# Designing a minibinder for an Actinomycetes barstar domain protein

The binder covers a mixed surface on a barstar (barnase inhibitor) domain-containing protein from Actinomycetes. Nonpolar side chains, mostly on helices, lie alongside acidic and polar residues on helices, strands and loops.

Target sequence: MAEVDSIVIDRNGYLDVRSRGAVTFDLDARLPDQVFKEDAGDSLFCEFDAVLTPEFWPALCAMARWHGDGRVELLVLEPDCDAFYLPEYRMYPAMSLSVEADVDDYWAAIGYEPGGDIMGSIAISANVIAVTGPSGRWGCWGERDPEVAVFRGFPNATARNEWCAQFGPFLEVSGALESYLPLTFPGRTVPDEYAAALTANYGPTGGQDSLPSSTIRPRC

Starting binder, 65 residues: MDRKKRRLLKFMRLLIRQLEKEERKEEDVDYFVSMYEILERRPERFSVEDIISVIQDLQSYLRSR

Folding the sequences together gives this model.
């Protein structure tokens, strides 16, 4: 407690983070369905575990700063707050940190051990996470099964390319489906229905016969 | 491998990467890296509590600066 600069979130703080998360995401949806509410640009993918690392904090802050967000907020959707975190740990599974916080602050927040129990920390226990800022214009959605995180809200292709170069690697949906995602499914094969839905919801808008309504263009 | 052990070992790997970035005594780094490799190679030989104990030692070491 004394070593964590971020505030352990109380009930009202948790409800506020959840309310802001619901602006960015359909919190009841799960991949491969569309979880982002905003009309989108392109999506980039990485492995779920990468997001819950200290060195990932600058990548989240960069997205927040592009949209004028002074905070990054993380919400754990699974396990359930009422069924798991409150009964076992008396903890609300969310984080709200200033973009001025450093890597150590991020690490302390996601690694906080309620009652000294490491198994209750977000870094170890979280299965589904939603990350966004107060603007609702960018986000990261992650599911530990099947080891996937997806990002949206790049303001333009230049910003996306710089982000990829600095914090990568990241993949478009086809790259993820051909590389690490199959390894997380039984038989090392992504089910056709899952792959089709993920591609339909998170794929490029299709160069020649699709219209980008904004200037965002995925390429990583 | 047990689901709890897998999560603990992934968490320990993150701490090891932090340890390797910091300028610490080579002997101490080698000790924790070796412990991680032993646990990761044969997790069935160790209890969940054994793995947690090593993680706690590593966390304490990282805080000792």
């Amino acid at each position: 407690m004394a070593e964590v600069d971020s505030i352990v979130i109380d009930r009202n703080g948790y409800l506020d983070v959840r309310s802001r998360g619901a602006v960015t995401f359909d919190l009841d949806a799960r991949l491969p369905d569309q979880v982002f509410k905003e009309d989108a640009g392109d999506s980039l993918f990485c492995e779920f575990d990468a997001v819950l690392t200290p060195e990932f904090w600058p990548a989240l802050c960069a997205m927040a700063r592009w949209h004028g967000d002074g905070r990054v907020e993380l919400l754990v959707l699974e396990p359930d707050c009422d069924a798991f975190y409150l009964p076992e740990y008396r903890m609300y599974p969310a984080m709200s940190l200033s973009v001025e916080a450093d890597v150590d602050d991020y690490w302390a927040a996601i690694g906080y051990e309620p009652g000294g129990d490491i198994m209750g920390s977000i870094a170890i226990s979280a299965n589904v996470i939603a990350v966004t800022g107060p603007s609702g214009r960018w986000g990261c959605w992650g599911e530990r099964d099947p080891e996937v995180a997806v990002f949206r809200g790049f303001p333009n292709a230049t910003a996306r390319n710089e982000w990829c170069a600095q914090f990568g690697p990241f993949l478009e949906v086809s790259g993820a489906l051909e590389s690490y995602l199959p390894l997380t499914f039984p038989g090392r094969t992504v089910p056709d229905e899952y792959a089709a839905a993920l591609t339909a919801n998170y794929g490029p808008t299709g160069g020649q016969d699709s219209l980008p309504s904004s200037t965002i263009r995925p390429r990583c | 491998m047990d689901r709890k052990k897998r999560r603990l070992l992934k968490f320990m790997r993150l701490l090891i990467r932090q340890l390797e970035k910091e300028e610490r005594k080579e002997e101490d780094v080698d000790y924790f890296v070796s412990m991680y490799e032993i646990l990761e190679r044969r997790p069935e030989r160790f209890s969940v509590e054994d793995i947690i104990s090593v993680i706690q030692d590593l966390q304490s070491y990282l805080r000792s600066r």

The binder's first helix runs across target W107, I118, M119, A123 and I124, with its third helix lying beside I118. All structures and binding changes here are computed, not measured. Each mutant carries replacements in the binder and is compared with the working design, the best so far.

## 1. R63N

Q: Which is predicted to bind more tightly, the R63N mutant or the working design?

A: Neither; they look equivalent. Neither arginine nor asparagine makes a lasting target contact from this spot on helix 3. The working design stands.

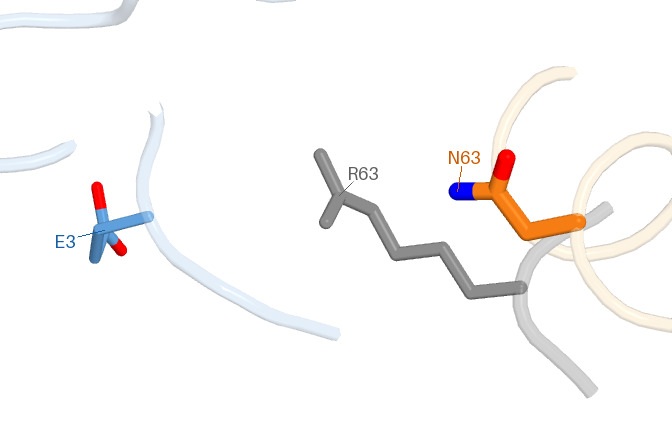
R63N near target E3, with the old side chain gray, the new one orange and target residues blue. Only one of the repeated predictions is pictured each time, with dashes for its possible hydrogen bonds; the text follows the consensus of the predictions, so the two can differ.

## 2. R7N

Q: Does R7N undermine the working design's predicted binding?

A: No, it improves it greatly and is carried forward. On helix 1, R7 hydrogen-bonds to target N127 and the backbone of I124 and S125, but sits close to the target's positively charged R144. Asparagine keeps the bonds to I124 and N127 and rests against R144, probably relieving charge repulsion. Binder R6 also gains a salt bridge to target D145.

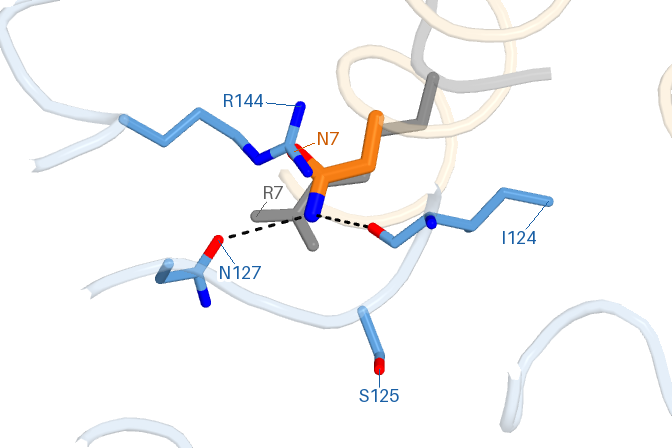
R7N with target I124, S125, N127 and R144.

## 3. R6H, R17M, I52F

Q: Does predicted binding survive R6H, R17M and I52F intact?

A: No, it weakens sharply, and the mutant cannot be placed reliably on the target. In the working design, R6 pairs with target D145, R17 has no steady partner, and I52 on helix 3 nestles against target I118 and M119. A lost charge or a crowding ring could be responsible, but neither is tested alone. None is kept.

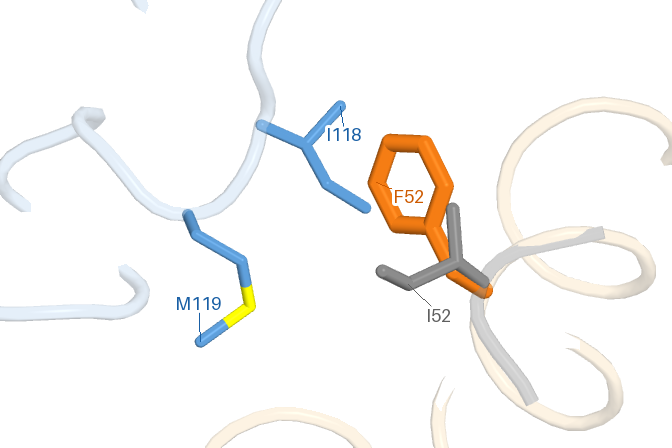
I52F, laid onto the earlier design's pose, with target I118 and M119.

## 4. R3M, N7S, R17L

Q: Which should bind more tightly, the R3M, N7S, R17L mutant or the working design?

A: The working design, by far. The mutant has no dependable binding pose. Methionine cannot reproduce R3's salt bridge to target D145, and serine may be too short for N7's hydrogen bonds to target I124 and N127. R17 has no contact to lose. The separate effects remain unknown.

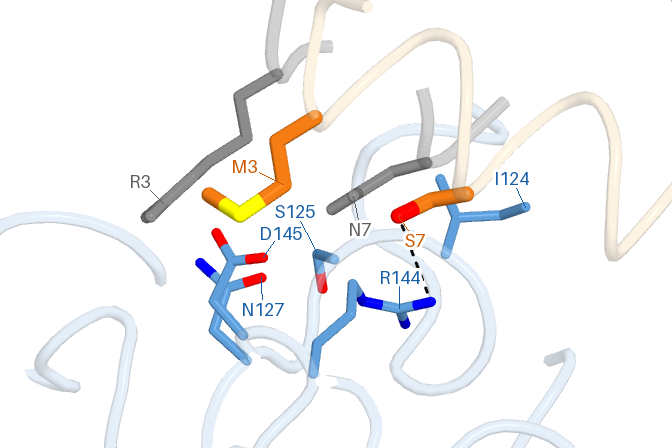
N7S and R3M with target I124, S125, N127, R144 and D145.

## 5. L15A

Q: Does L15A undercut the modelled binding?

A: Yes, so leucine stays. L15 on helix 1 only grazes target W107, and alanine does not reach it. Binder R3, L8 and K10 also lose packing against target N127, I118 and D49, respectively, suggesting that leucine helps seat the whole helix.

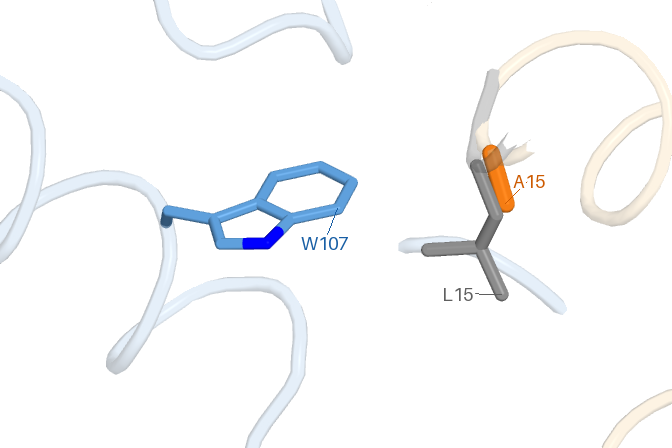
L15A with target W107.

## 6. L8I, K21M, Q59S

Q: Is binding expected to withstand L8I, K21M and Q59S?

A: No, it falls steeply, and all are dropped. I8 retains leucine's contacts with target M119 and I124 but loses I118. M21 merely brushes target E55, where lysine forms a salt bridge, and S59 lacks glutamine's hydrogen bond to target E113. Any of these losses could contribute.

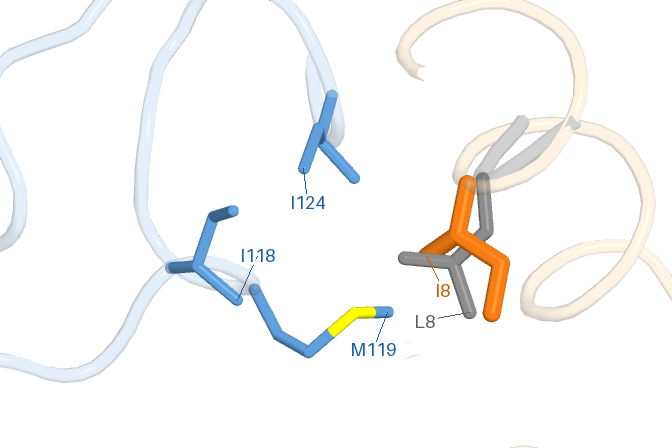
L8I with target I118, M119 and I124.

## 7. F11L

Q: Do the predictions favor the F11L mutant or the working design?

A: The working design, by a wide margin. From the middle of helix 1, F11 presses against target W107, A123 and I124. With leucine, no trustworthy pose emerges. Both residues are hydrophobic, so the patch probably needs the ring's size and flat shape.

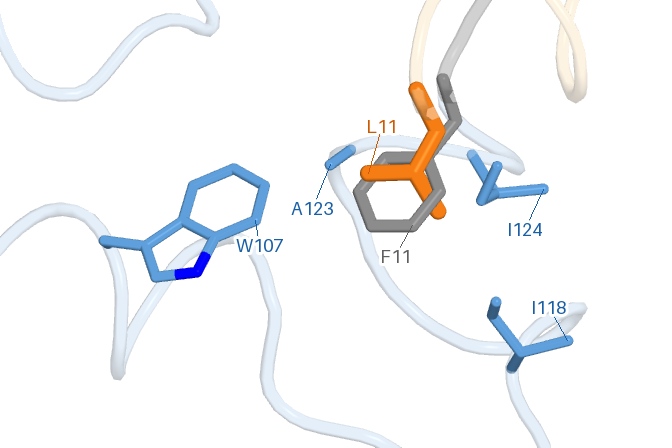
F11L with target W107, I118, A123 and I124.

## 8. Q59M

Q: Does Q59M undermine predicted binding?

A: Yes, and it is discarded. Q59 on helix 3 hydrogen-bonds to E113 in a target loop. Methionine cannot make that bond and only skims target I118, which binder L8 stops contacting. Leaving E113 without a polar partner may account for the decline.

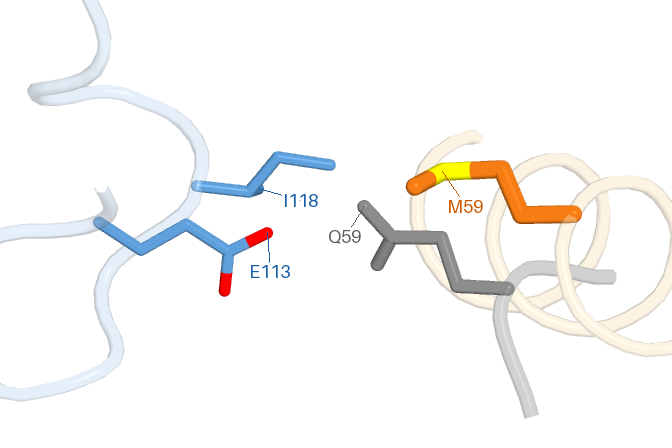
Q59M with target E113 and I118.

## 9. L14I

Q: Does modelled binding come through L14I intact?

A: Yes, it even improves, and this mutant becomes the working design. L14 on helix 1 lies against target T53, while isoleucine reaches both T53 and W107. The two side chains are the same size, so branching nearer the backbone seems to give a better fit.

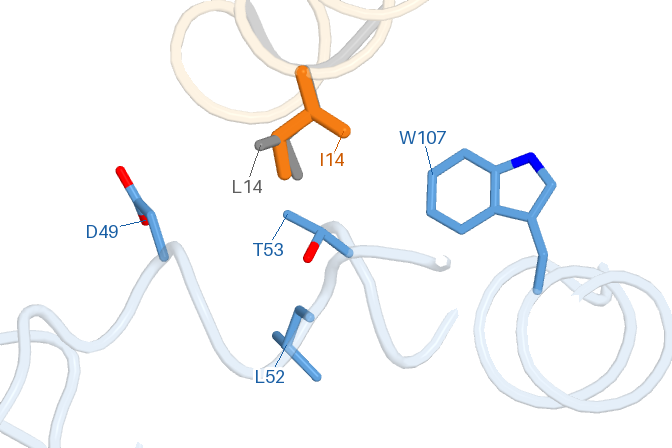
L14I with target D49, L52, T53 and W107.

## 10. R6Q

Q: Which has the stronger predicted binding, the R6Q mutant or the working design?

A: The working design, which stays. R6 forms a salt bridge with target D145, although it lies near the like-charged R144. Glutamine engages neither, and binder K10 and Q59 lose their bonds to target D49 and E113. Removing the repulsion apparently does not pay when no contact at position 6 replaces the bridge.

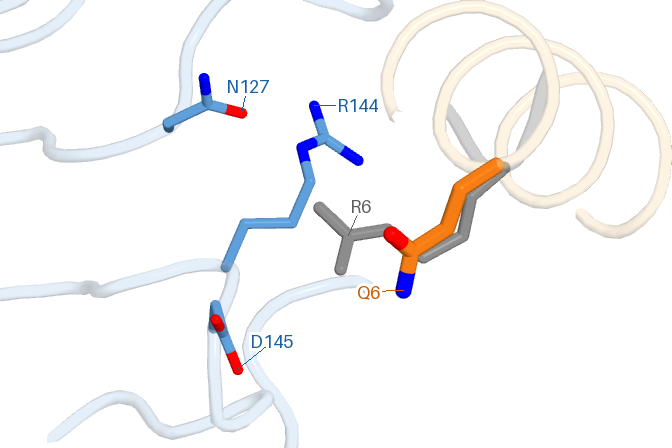
R6Q with target N127, R144 and D145.

## 11. R6Y, I55V, Q56R

Q: Do R6Y, I55V and Q56R erode the computed binding?

A: No, they strengthen it, and all are carried forward. Tyrosine gives up the bridge to target D145 but, unlike glutamine, leans on R144 and hydrogen-bonds to E147. On helix 3, V55 has less contact with target I118 than isoleucine does. Q56 hardly meets the target, whereas R56 lies along I118 and forms a salt bridge with E113, which loses its bond to binder Q59. Y6 and R56 are both plausible contributors, but neither is isolated.

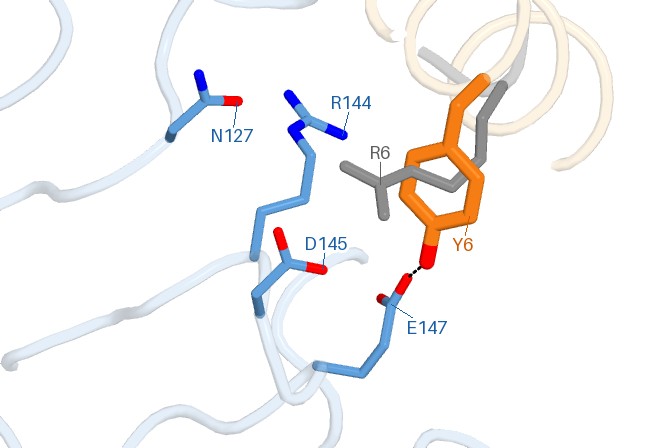
R6Y with target N127, R144, D145 and E147.

## 12. R3Y, L8Q, F11W

Q: Does predicted binding hold up under R3Y, L8Q and F11W?

A: No, it drops sharply, leaving no reliable pose, and none is kept. Tyrosine removes the charge that pairs R3 with target D145. Glutamine puts a polar group where L8 meets target M119, and tryptophan may overfill F11's place among target W107, A123 and I124. The damage cannot be assigned to one replacement.

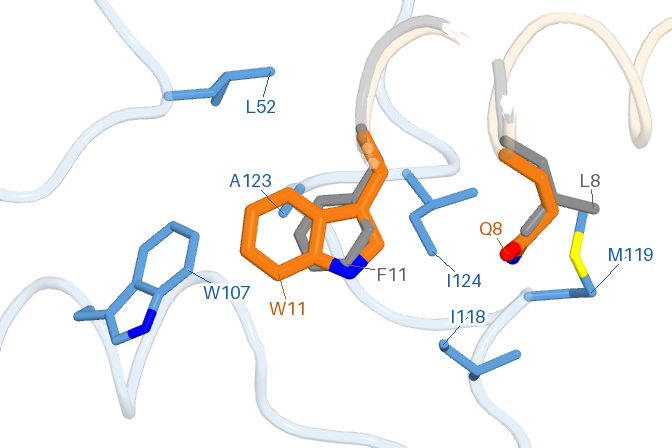
F11W and L8Q, laid onto the earlier design's pose, with target L52, W107, I118, M119, A123 and I124.

## 13. E20A

Q: Which is modelled as the tighter binder, the E20A mutant or the working design?

A: They come out about even, so E20 remains. Although it sits on helix 1, this position makes no steady target contact as glutamate or alanine.

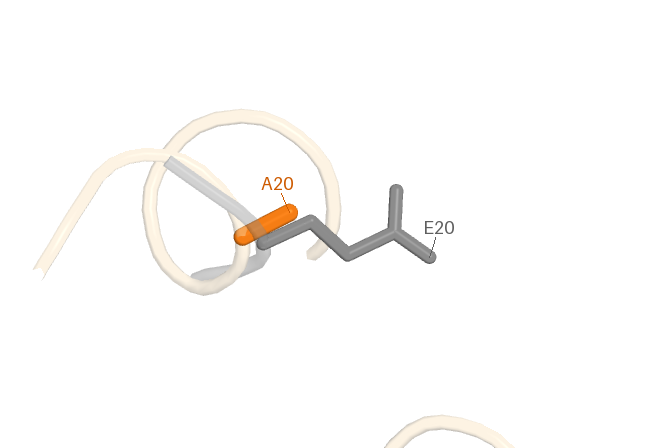
E20A, with no target residue close enough to draw.

## 14. I38E

Q: Does I38E weaken the expected binding?

A: No, it keeps pace, and the working design is unchanged. Position 38 on helix 2 stays clear of the target with either residue, which probably explains why the added charge matters so little.

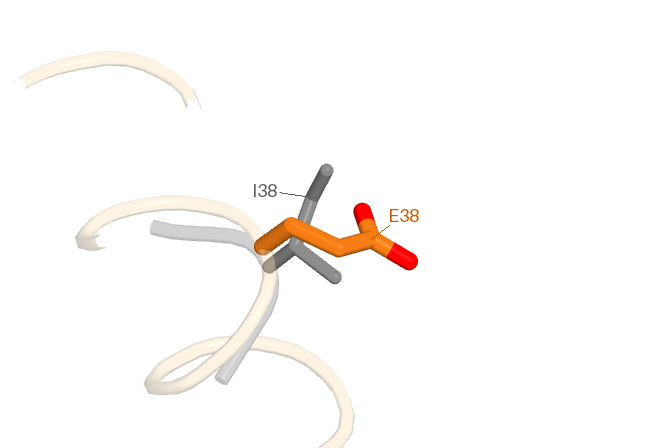
I38E, with no target residue in drawing range.

## 15. R17E

Q: Does predicted binding survive R17E?

A: Yes, essentially unchanged, and R17 stays. In the current working design, this helix 1 arginine forms a salt bridge with target E47. Glutamate has no steady partner, so the bridge appears dispensable.

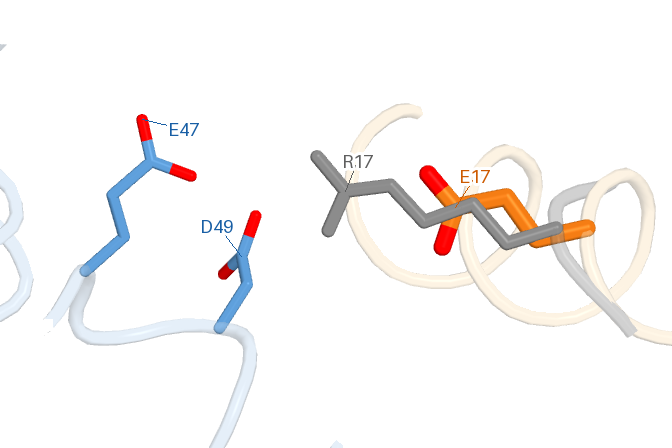
R17E with target E47 and D49.

## 16. I14L, Q18H, I52T

Q: Which is expected to bind more tightly, the I14L, Q18H, I52T mutant or the working design?

A: The working design, by a long way. L14 keeps isoleucine's contacts with target D49 and L52 but loses T53 and W107. H18 lacks glutamine's contact with target P54. T52 only grazes target I118, where isoleucine covers both I118 and M119. The result agrees with the earlier preference for I14, though all three replacements may contribute.

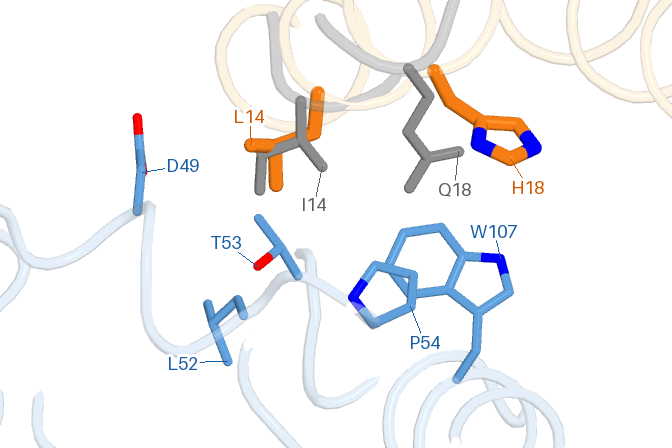
I14L and Q18H with target D49, L52, T53, P54 and W107.

## What this target wants from a binder

The best design is mutant 11, carrying R6Y, R7N, L14I, I55V and Q56R. It has a confidently modelled interface and is predicted to bind far better than the starting binder.

Final sequence: MDRKKYNLLKFMRILIRQLEKEERKEEDVDYFVSMYEILERRPERFSVEDIISVVRDLQSYLRSR

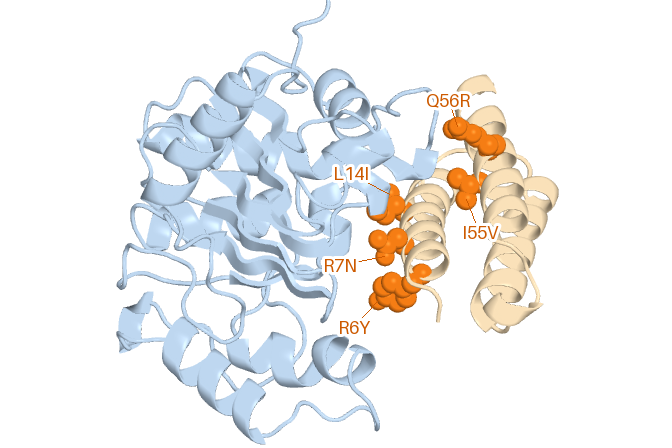
The final complex, with the target pale blue, the binder pale orange and side chains that differ from the start as orange spheres.

The predictions favor a closely fitted hydrophobic face on helix 1: phenylalanine at 11 against target W107, A123 and I124, with isoleucine at 14 and leucine at 15 beside W107. Binder L8 and I52 cover target M119, and I52 also meets I118, though these positions are only tested alongside others.

Near target R144, the predictions favor neutral side chains that still make contacts: asparagine at 7 bonding to target I124 and N127 and, less certainly, tyrosine at 6 reaching E147. Target E113 seems to need a polar partner, either Q59 or R56. Binder R3, K10 and K21 pair with target D145, E147 and E55, but their individual worth is untested. Positions 17, 20, 38 and 63 tolerate the single replacements tried.

The predictions argue against arginine at 7, smaller side chains at 11 or 15, and giving up a polar contact at 6 or 59 with nothing to take its place.